The target is the peptidase S24/S26A/S26B/S26C domain-containing protein from an Actinomycetota bacterium.

Target sequence: MYQGWLGQGWLGHNGVVWWRPNTWGIAKVEGLSMVPTLAPRDKILVHYGAHWGVGDIVLVSQGLRTDVKRVTQVTGQEVWVEGDNALVSIDSRQYGSIAIEQVVAKAIVRLPNLRWKFGSRTKQ

Starting binder: MTEEEEDERVRRLAAEHPEAAIDFFASLFEEQPPPDPDEPGSVWVYGRTTAANALRRIRARIAARQ

Co-folded model of the target and the binder:
Amino acid sequence: MYQGWLGQGWLGHNGVVWWRPNTWGIAKVEGLSMVPTLAPRDKILVHYGAHWGVGDIVLVSQGLRTDVKRVTQVTGQEVWVEGDNALVSIDSRQYGSIAIEQVVAKAIVRLPNLRWKFGSRTKQ
Amino acid sequence: MTEEEEDERVRRLAAEHPEAAIDFFASLFEEQPPPDPDEPGSVWVYGRTTAANALRRIRARIAARQ
């Protein structure tokens, strides 16, 4: 039985829903913080619990919001994240490092272009 | 099979058969309701599944295409 559109598999210790390890999902990018690497409405395959490190694109939980950023530094239990579009990204350059537990998923691959066929991207 | 092995198999299967993998993962988008439109963030997660379910359903789609 489906528990809701947030895909609740578990209720966590503090009442926050957390995903089972070994969970995969589709995320849709909003906003411009990762341009040109990811554009708005790009769909990405994400993996909760994947091993990640510096250089990886990850999903970051910040309370009720989820953001997509690149890991640029890891020091102990702290992570520095930045959007690839420095002109618009609000990230560690503004709010400092985040706790390692806030990195909840790794972006694995951008899914090709289900919607690009209807509004084709021009490649040079 | 360990969790790492299942994850690696999903990744490899998606790389080898992108059309079947895309079809399955896109179906999760339609099977689950969209996130709350008032929820802030630069990314919205639409569909989630276990690696075991993904492996099974992608493999079924591959077989149906053959």

All structures and changes in binding described here come from prediction, not measurement.

## Positions 29 and 42

Problem: What do F29L, in the binder's second helix, and S42D, in a loop, do to the starting design?

Solution: They give a predicted gain, and the mutant becomes the working design. The start has no reliable placement on the target, whereas Leu29 now rests against target Ile26 and Lys43. Asp42 pairs its backbone with target Glu30, Gly31 and Thr66, hydrogen-bonds to Ser33 and Val68, and forms a salt bridge with Lys69. These polar partners plausibly offset the like charge of nearby target Asp67, though neither replacement is tested alone.

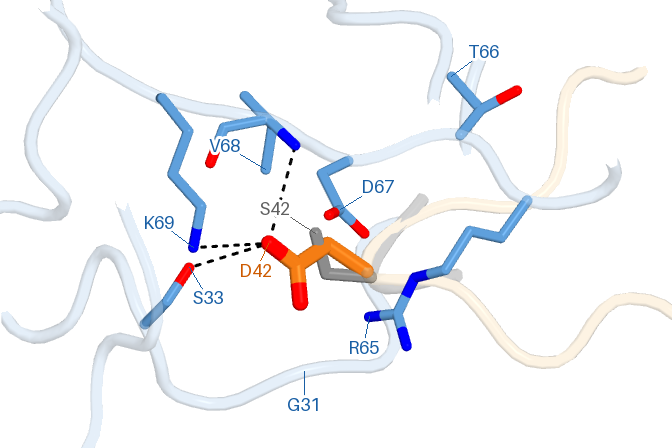
S42D, old side chain gray and new orange, with target residues including Ser33, Asp67 and Lys69 in blue. The close-ups each come from a single predicted structure, whose polar contacts are dashed; the text counts only contacts that most of the models share.

## Positions 39 and 51

Problem: How does the working design respond to E39R in a loop and A51L in the third helix?

Solution: The predicted loss is large. Glu39 grazes target Leu64 and Arg65, and Ala51 shares a backbone hydrogen bond with target Asn22, but the mutant has no dependable binding position. Arginine may repel Arg65, or leucine may crowd the backbone contact.

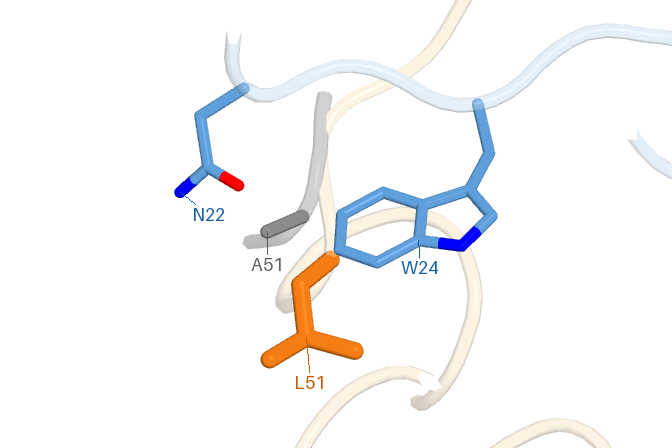
A51L with target Asn22 and Trp24.

## Positions 19, 25 and 51

Problem: What follows from the helix replacements E19A, F25V and A51I?

Solution: The mutant comes out far behind in the prediction and cannot be placed reliably. Glu19 has no lasting contact to lose, but Phe25 lies against target Trp24, Ile26 and Leu45, a hydrophobic patch that valine may cover poorly. Position 51 also gains bulk again beside target Asn22.

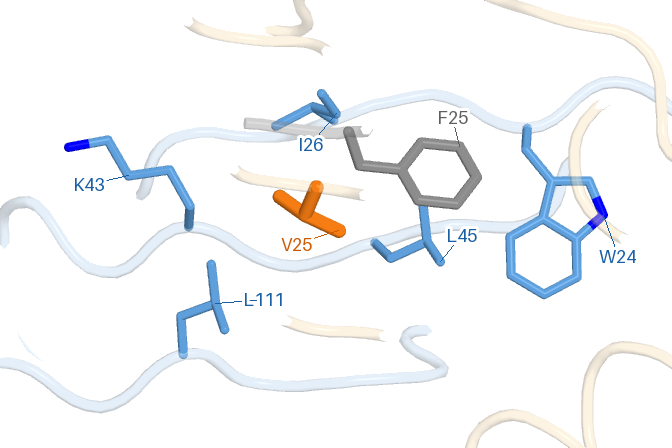
F25V with target Trp24, Ile26 and Leu45.

## Positions 25, 39 and 46

Problem: How does F25Q fare alongside the loop replacements E39Q and Y46R?

Solution: This is a poorer predicted binder, with an uncertain placement. Glutamine puts a polar group where Phe25 meets hydrophobic residues. Tyr46 lies on target Ile26 and Lys28, where arginine could face charge repulsion. Glu39 has only light contacts at stake.

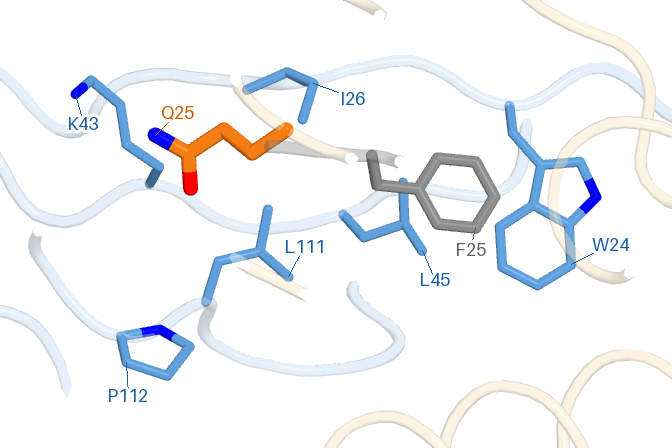
F25Q with target Trp24, Ile26 and Leu45.

## Positions 19 and 48

Problem: What happens with E19L in the second helix and R48W in a loop?

Solution: The modelled interface deteriorates sharply, leaving no trustworthy arrangement. Arg48 rests on target Thr23 and Tyr48 and hydrogen-bonds to the latter, which a rigid tryptophan may not reproduce. Glu19's lack of steady contacts offers no explanation.

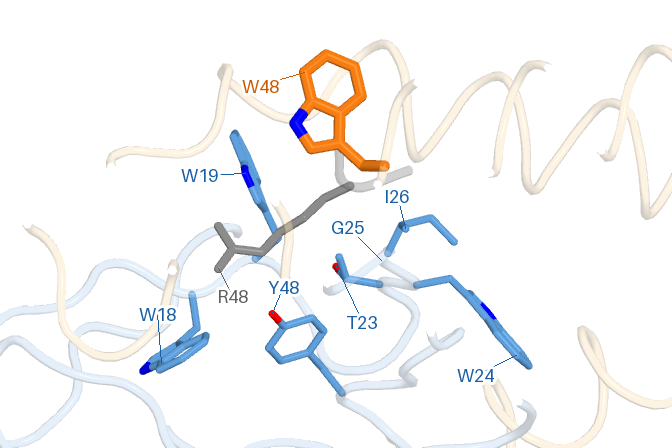
R48W, overlaid on the earlier design's pose, with target Thr23 and Tyr48.

## Positions 3 and 42

Problem: What is the effect of E3F, in the first helix, with D42L?

Solution: There is a predicted loss, and the binder's position becomes unclear. Glu3 touches target Asn22, but Asp42 holds a whole polar network. Leucine can neither bridge to target Lys69 nor hydrogen-bond through its side chain, making it the likelier cause.

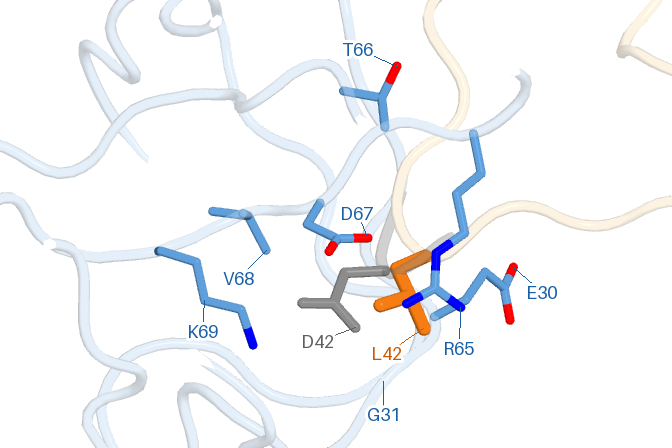
D42L with target Glu30, Asp67 and Lys69.

## Positions 7 and 41

Problem: How do two leucines fare, D7L in the first helix and G41L in a loop?

Solution: The mutant is a much poorer predicted binder, without a credible docking position. Asp7 hydrogen-bonds to target Trp24 and His47, which a leucine side chain cannot do. Gly41 skims target Glu30 and Arg65 through Asp67, where its small size and flexibility may matter.

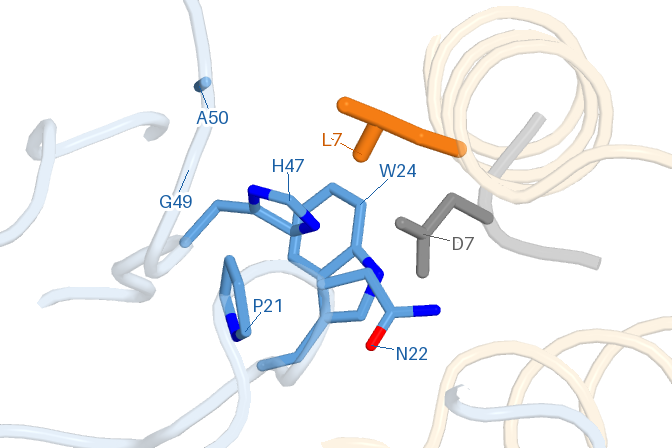
D7L with target Asn22, Trp24 and His47.

## Positions 23 and 26

Problem: What do D23L and A26Y do in the second helix?

Solution: Predicted binding is essentially unchanged, so the working design stays. Neither residue at 23 makes steady contact. Ala26 only brushes target Leu111, while Tyr26 lies against Leu111, Pro112 and Leu114 and hydrogen-bonds to the Pro112 backbone. Binder Ile22 meanwhile loses Leu111, so the new contacts may merely substitute for an old one.

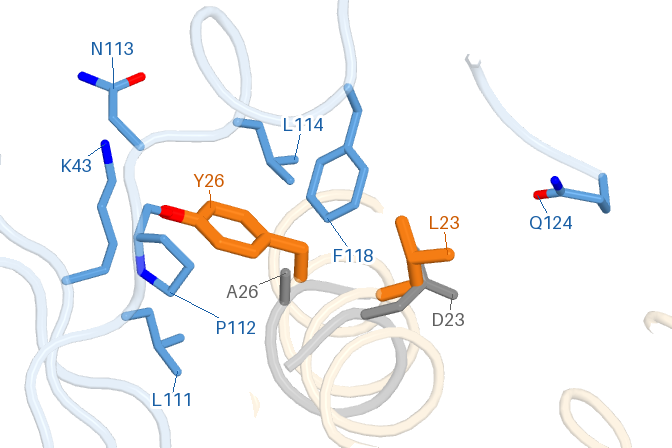
A26Y and D23L with target Leu111, Pro112 and Leu114.

## Positions 22, 28 and 39

Problem: What comes of I22F and L28F in the second helix, together with E39M?

Solution: The mutant falls behind in the prediction and has no well-defined placement. Ile22 fits against target Leu111 and Pro112, and Leu28 against target Ile26. Aromatic rings preserve the hydrophobic character but may be the wrong shape. Methionine also removes a negative charge near target Arg65.

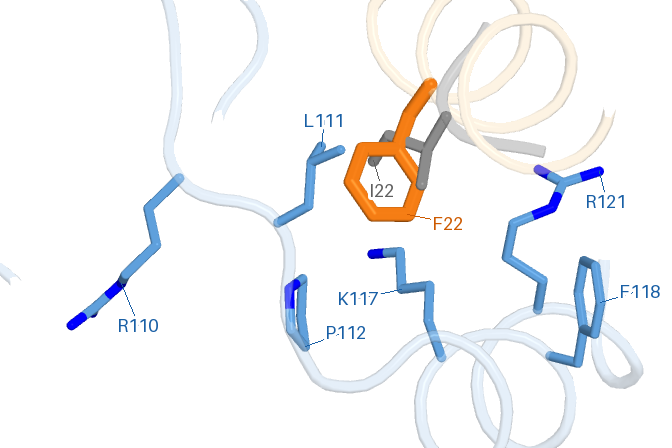
I22F with target Leu111 and Pro112.

## Positions 15, 35 and 49

Problem: How does A15V in the first helix combine with the loop replacements P35D and T49A?

Solution: The modelled interface improves greatly, and this becomes the working design. Val15 reaches target Val109 and Asp35 grazes target Leu64 and Arg65, where neither predecessor has steady contact. Ala49 keeps threonine's backbone hydrogen bond to target Trp24.

The binder also shifts. Its Ala14, Ile22 and Val45 gain contact with target Leu45, Lys43 and Thr66, respectively. Binder Phe25 leaves Leu45, and the hydrogen bonds from Asp7 to target His47 and from Arg48 to target Tyr48 disappear. The benefit may lie in this overall reseating, and no single replacement can be credited.

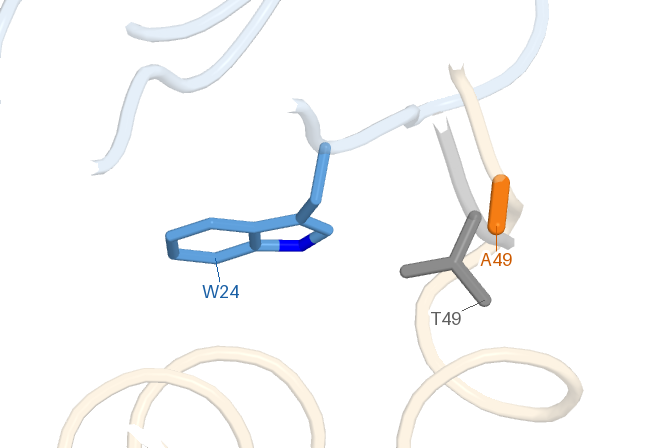
T49A with target Trp24.

## Positions 25, 39 and 49

Problem: What results from F25A, E39M and A49P?

Solution: A large predicted loss results, with no reliable fit to the target. Alanine removes the ring that now covers target Trp24, Gly25 and Ile26. Proline lacks a backbone NH and could disrupt Ala49's pairing with Trp24. Glu39 gives up only a glancing contact with target Arg65.

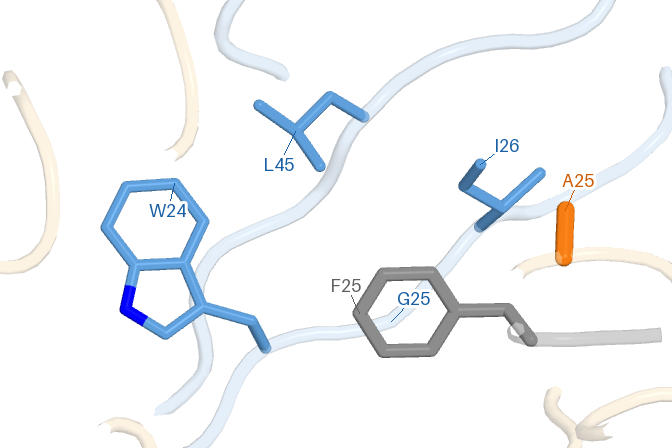
F25A, overlaid on the earlier design's pose, with target Trp24, Gly25 and Ile26.

## Positions 25, 33 and 46

Problem: Where does F25Y, with the loop replacements P33I and Y46M, leave the design?

Solution: It comes out well behind in the prediction, its placement uncertain. Tyrosine adds a hydroxyl that may suit Phe25's hydrophobic seat poorly. Methionine removes the ring lying on target Ile26 and Lys28, where Tyr46 also pairs its backbone with Ile26. Pro33 has no steady contact but might stiffen its loop.

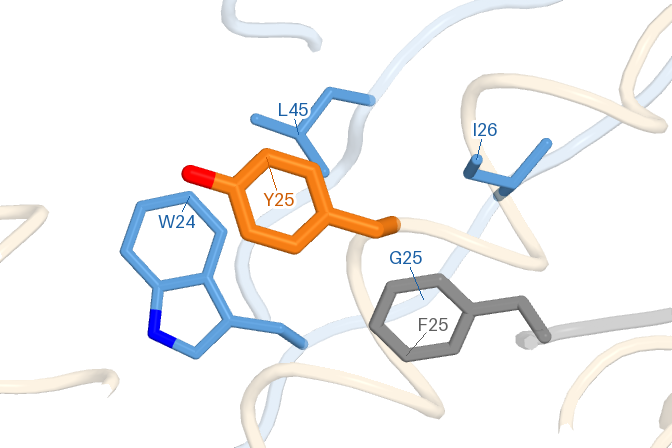
F25Y, overlaid on the earlier design's pose, with target Trp24, Gly25 and Ile26.

## Positions 3, 11 and 38

Problem: What do E3Q and R11V in the first helix do with D38P in a loop?

Solution: They yield a better predicted binder, which becomes the working design. Arg11 touches target Ile108, whereas Val11 nestles among Trp24, Leu45 and Ile108, surroundings that suit a compact hydrophobic group. Gln3 brushes target Asn22 just as glutamate does.

Pro38 adds a light contact with target Leu64 and may steady the loop, since binder Glu39 now pairs its backbone with Leu64 and rests on Leu64 and Arg65. Binder Ile22 loses contact with target Ile26. The individual contributions remain unresolved.

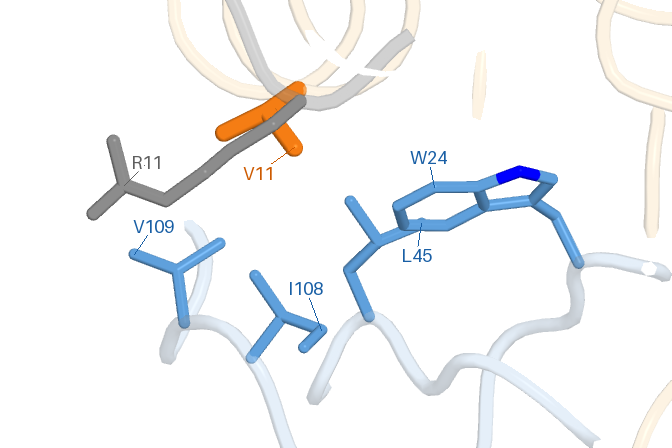
R11V with target Trp24, Leu45 and Ile108.

## Positions 21, 25 and 45

Problem: How do A21L and F25Q in the second helix fare with V45I in the strand?

Solution: The modelled interface deteriorates severely, and no convincing complex emerges. Ala21 sits at the fringe of target Ile26 and Val45 lies against target Thr66, so larger side chains may crowd either site. Glutamine again takes away Phe25's hydrophobic ring.

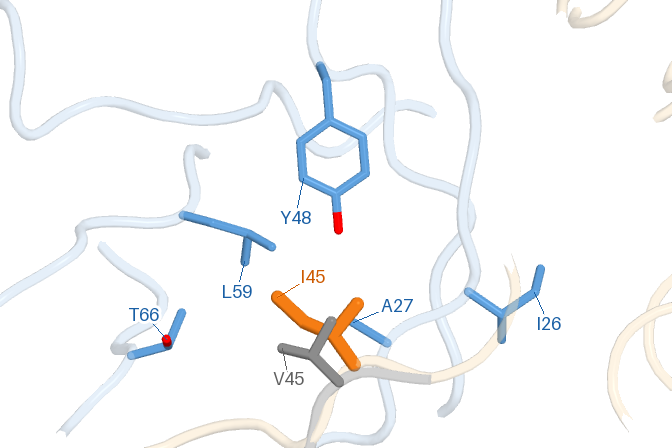
V45I with target Ile26, Ala27 and Thr66.

## Positions 18 and 43

Problem: What is the effect of P18A in the second helix and V43K in the strand?

Solution: The predicted loss is substantial, and the binder's location becomes doubtful. Val43 is surrounded by target Ala27, Lys28, Val29, Leu59, Thr66 and Val68, a largely hydrophobic pocket probably ill suited to a long, charged lysine. The mutant also gives up the Pro18 ring that meets target Pro112.

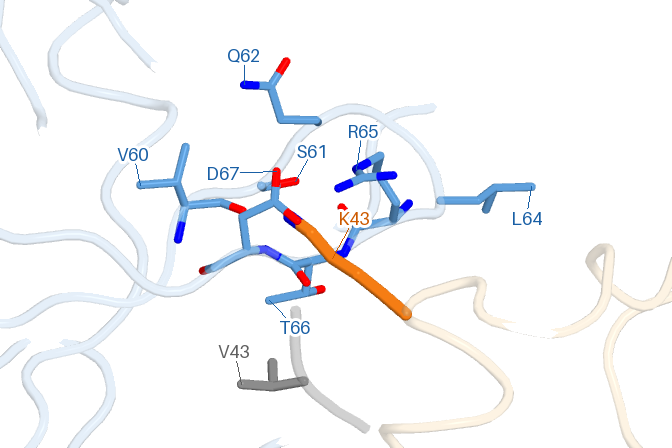
V43K, overlaid on the earlier design's pose, with target Arg65, Thr66 and Asp67.

## Positions 10, 25 and 44

Problem: What happens with the helix replacements V10R and F25Y plus W44H in the strand?

Solution: This mutant is a far poorer predicted binder, with no secure placement. Val10 and Phe25 both touch target Trp24, where added charge or polarity may be unwelcome. Trp44 pairs its backbone with target Lys28 and spreads over Lys28 and Glu30, a surface the smaller histidine probably covers less well.

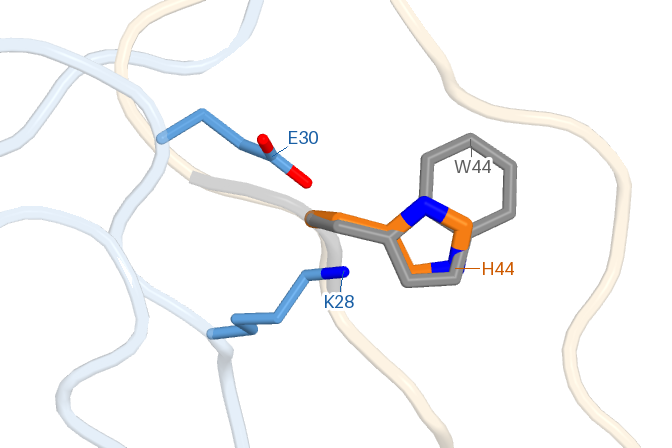
W44H with target Lys28 and Glu30.

## What the target favors

The best design carries F29L, S42D, A15V, P35D, T49A, E3Q, R11V and D38P. It comes out far ahead of the start in the prediction, with a confidently modelled interface.

Final binder: MTQEEEDERVVRLAVEHPEAAIDFFASLLEEQPPDDPPEPGDVWVYGRATAANALRRIRARIAARQ

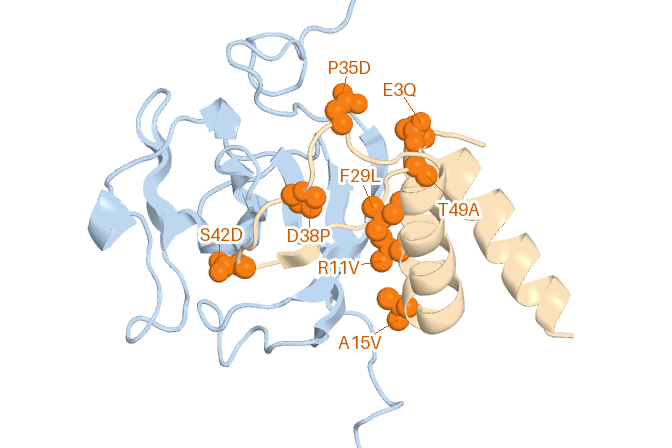
The final complex, with the target pale blue, the binder pale orange and side chains that differ from the start as orange spheres.

The predictions favor backbone pairing from binder positions 42, 44, 46 and 49 along the target stretch from Trp24 to Gly31, and from 39, 42 and 43 to target Leu64 and Thr66. Position 42 suits aspartate, near target Ser33 and Lys69. Position 43 suits a compact hydrophobic side chain, and 44 and 46 suit aromatic rings over target Lys28.

On the binder's helices, the predictions favor valines at 10, 11 and 15 against target Trp24, Leu45, Ile108 and Val109. Phe25 covers target Trp24 through Ile26, while Pro18 and Ile22 meet target Pro112 and Leu111. Binder Asp7 adds a hydrogen bond to Trp24, and Glu19 a salt bridge to target Arg115.

The predictions argue against replacing Phe25, putting charge at 10 or 43, swapping Asp7 or Asp42 for leucine, adding bulk at 41 or 51, and placing proline at 49. Each of these appears only alongside other replacements, so the individual cautions are inferences.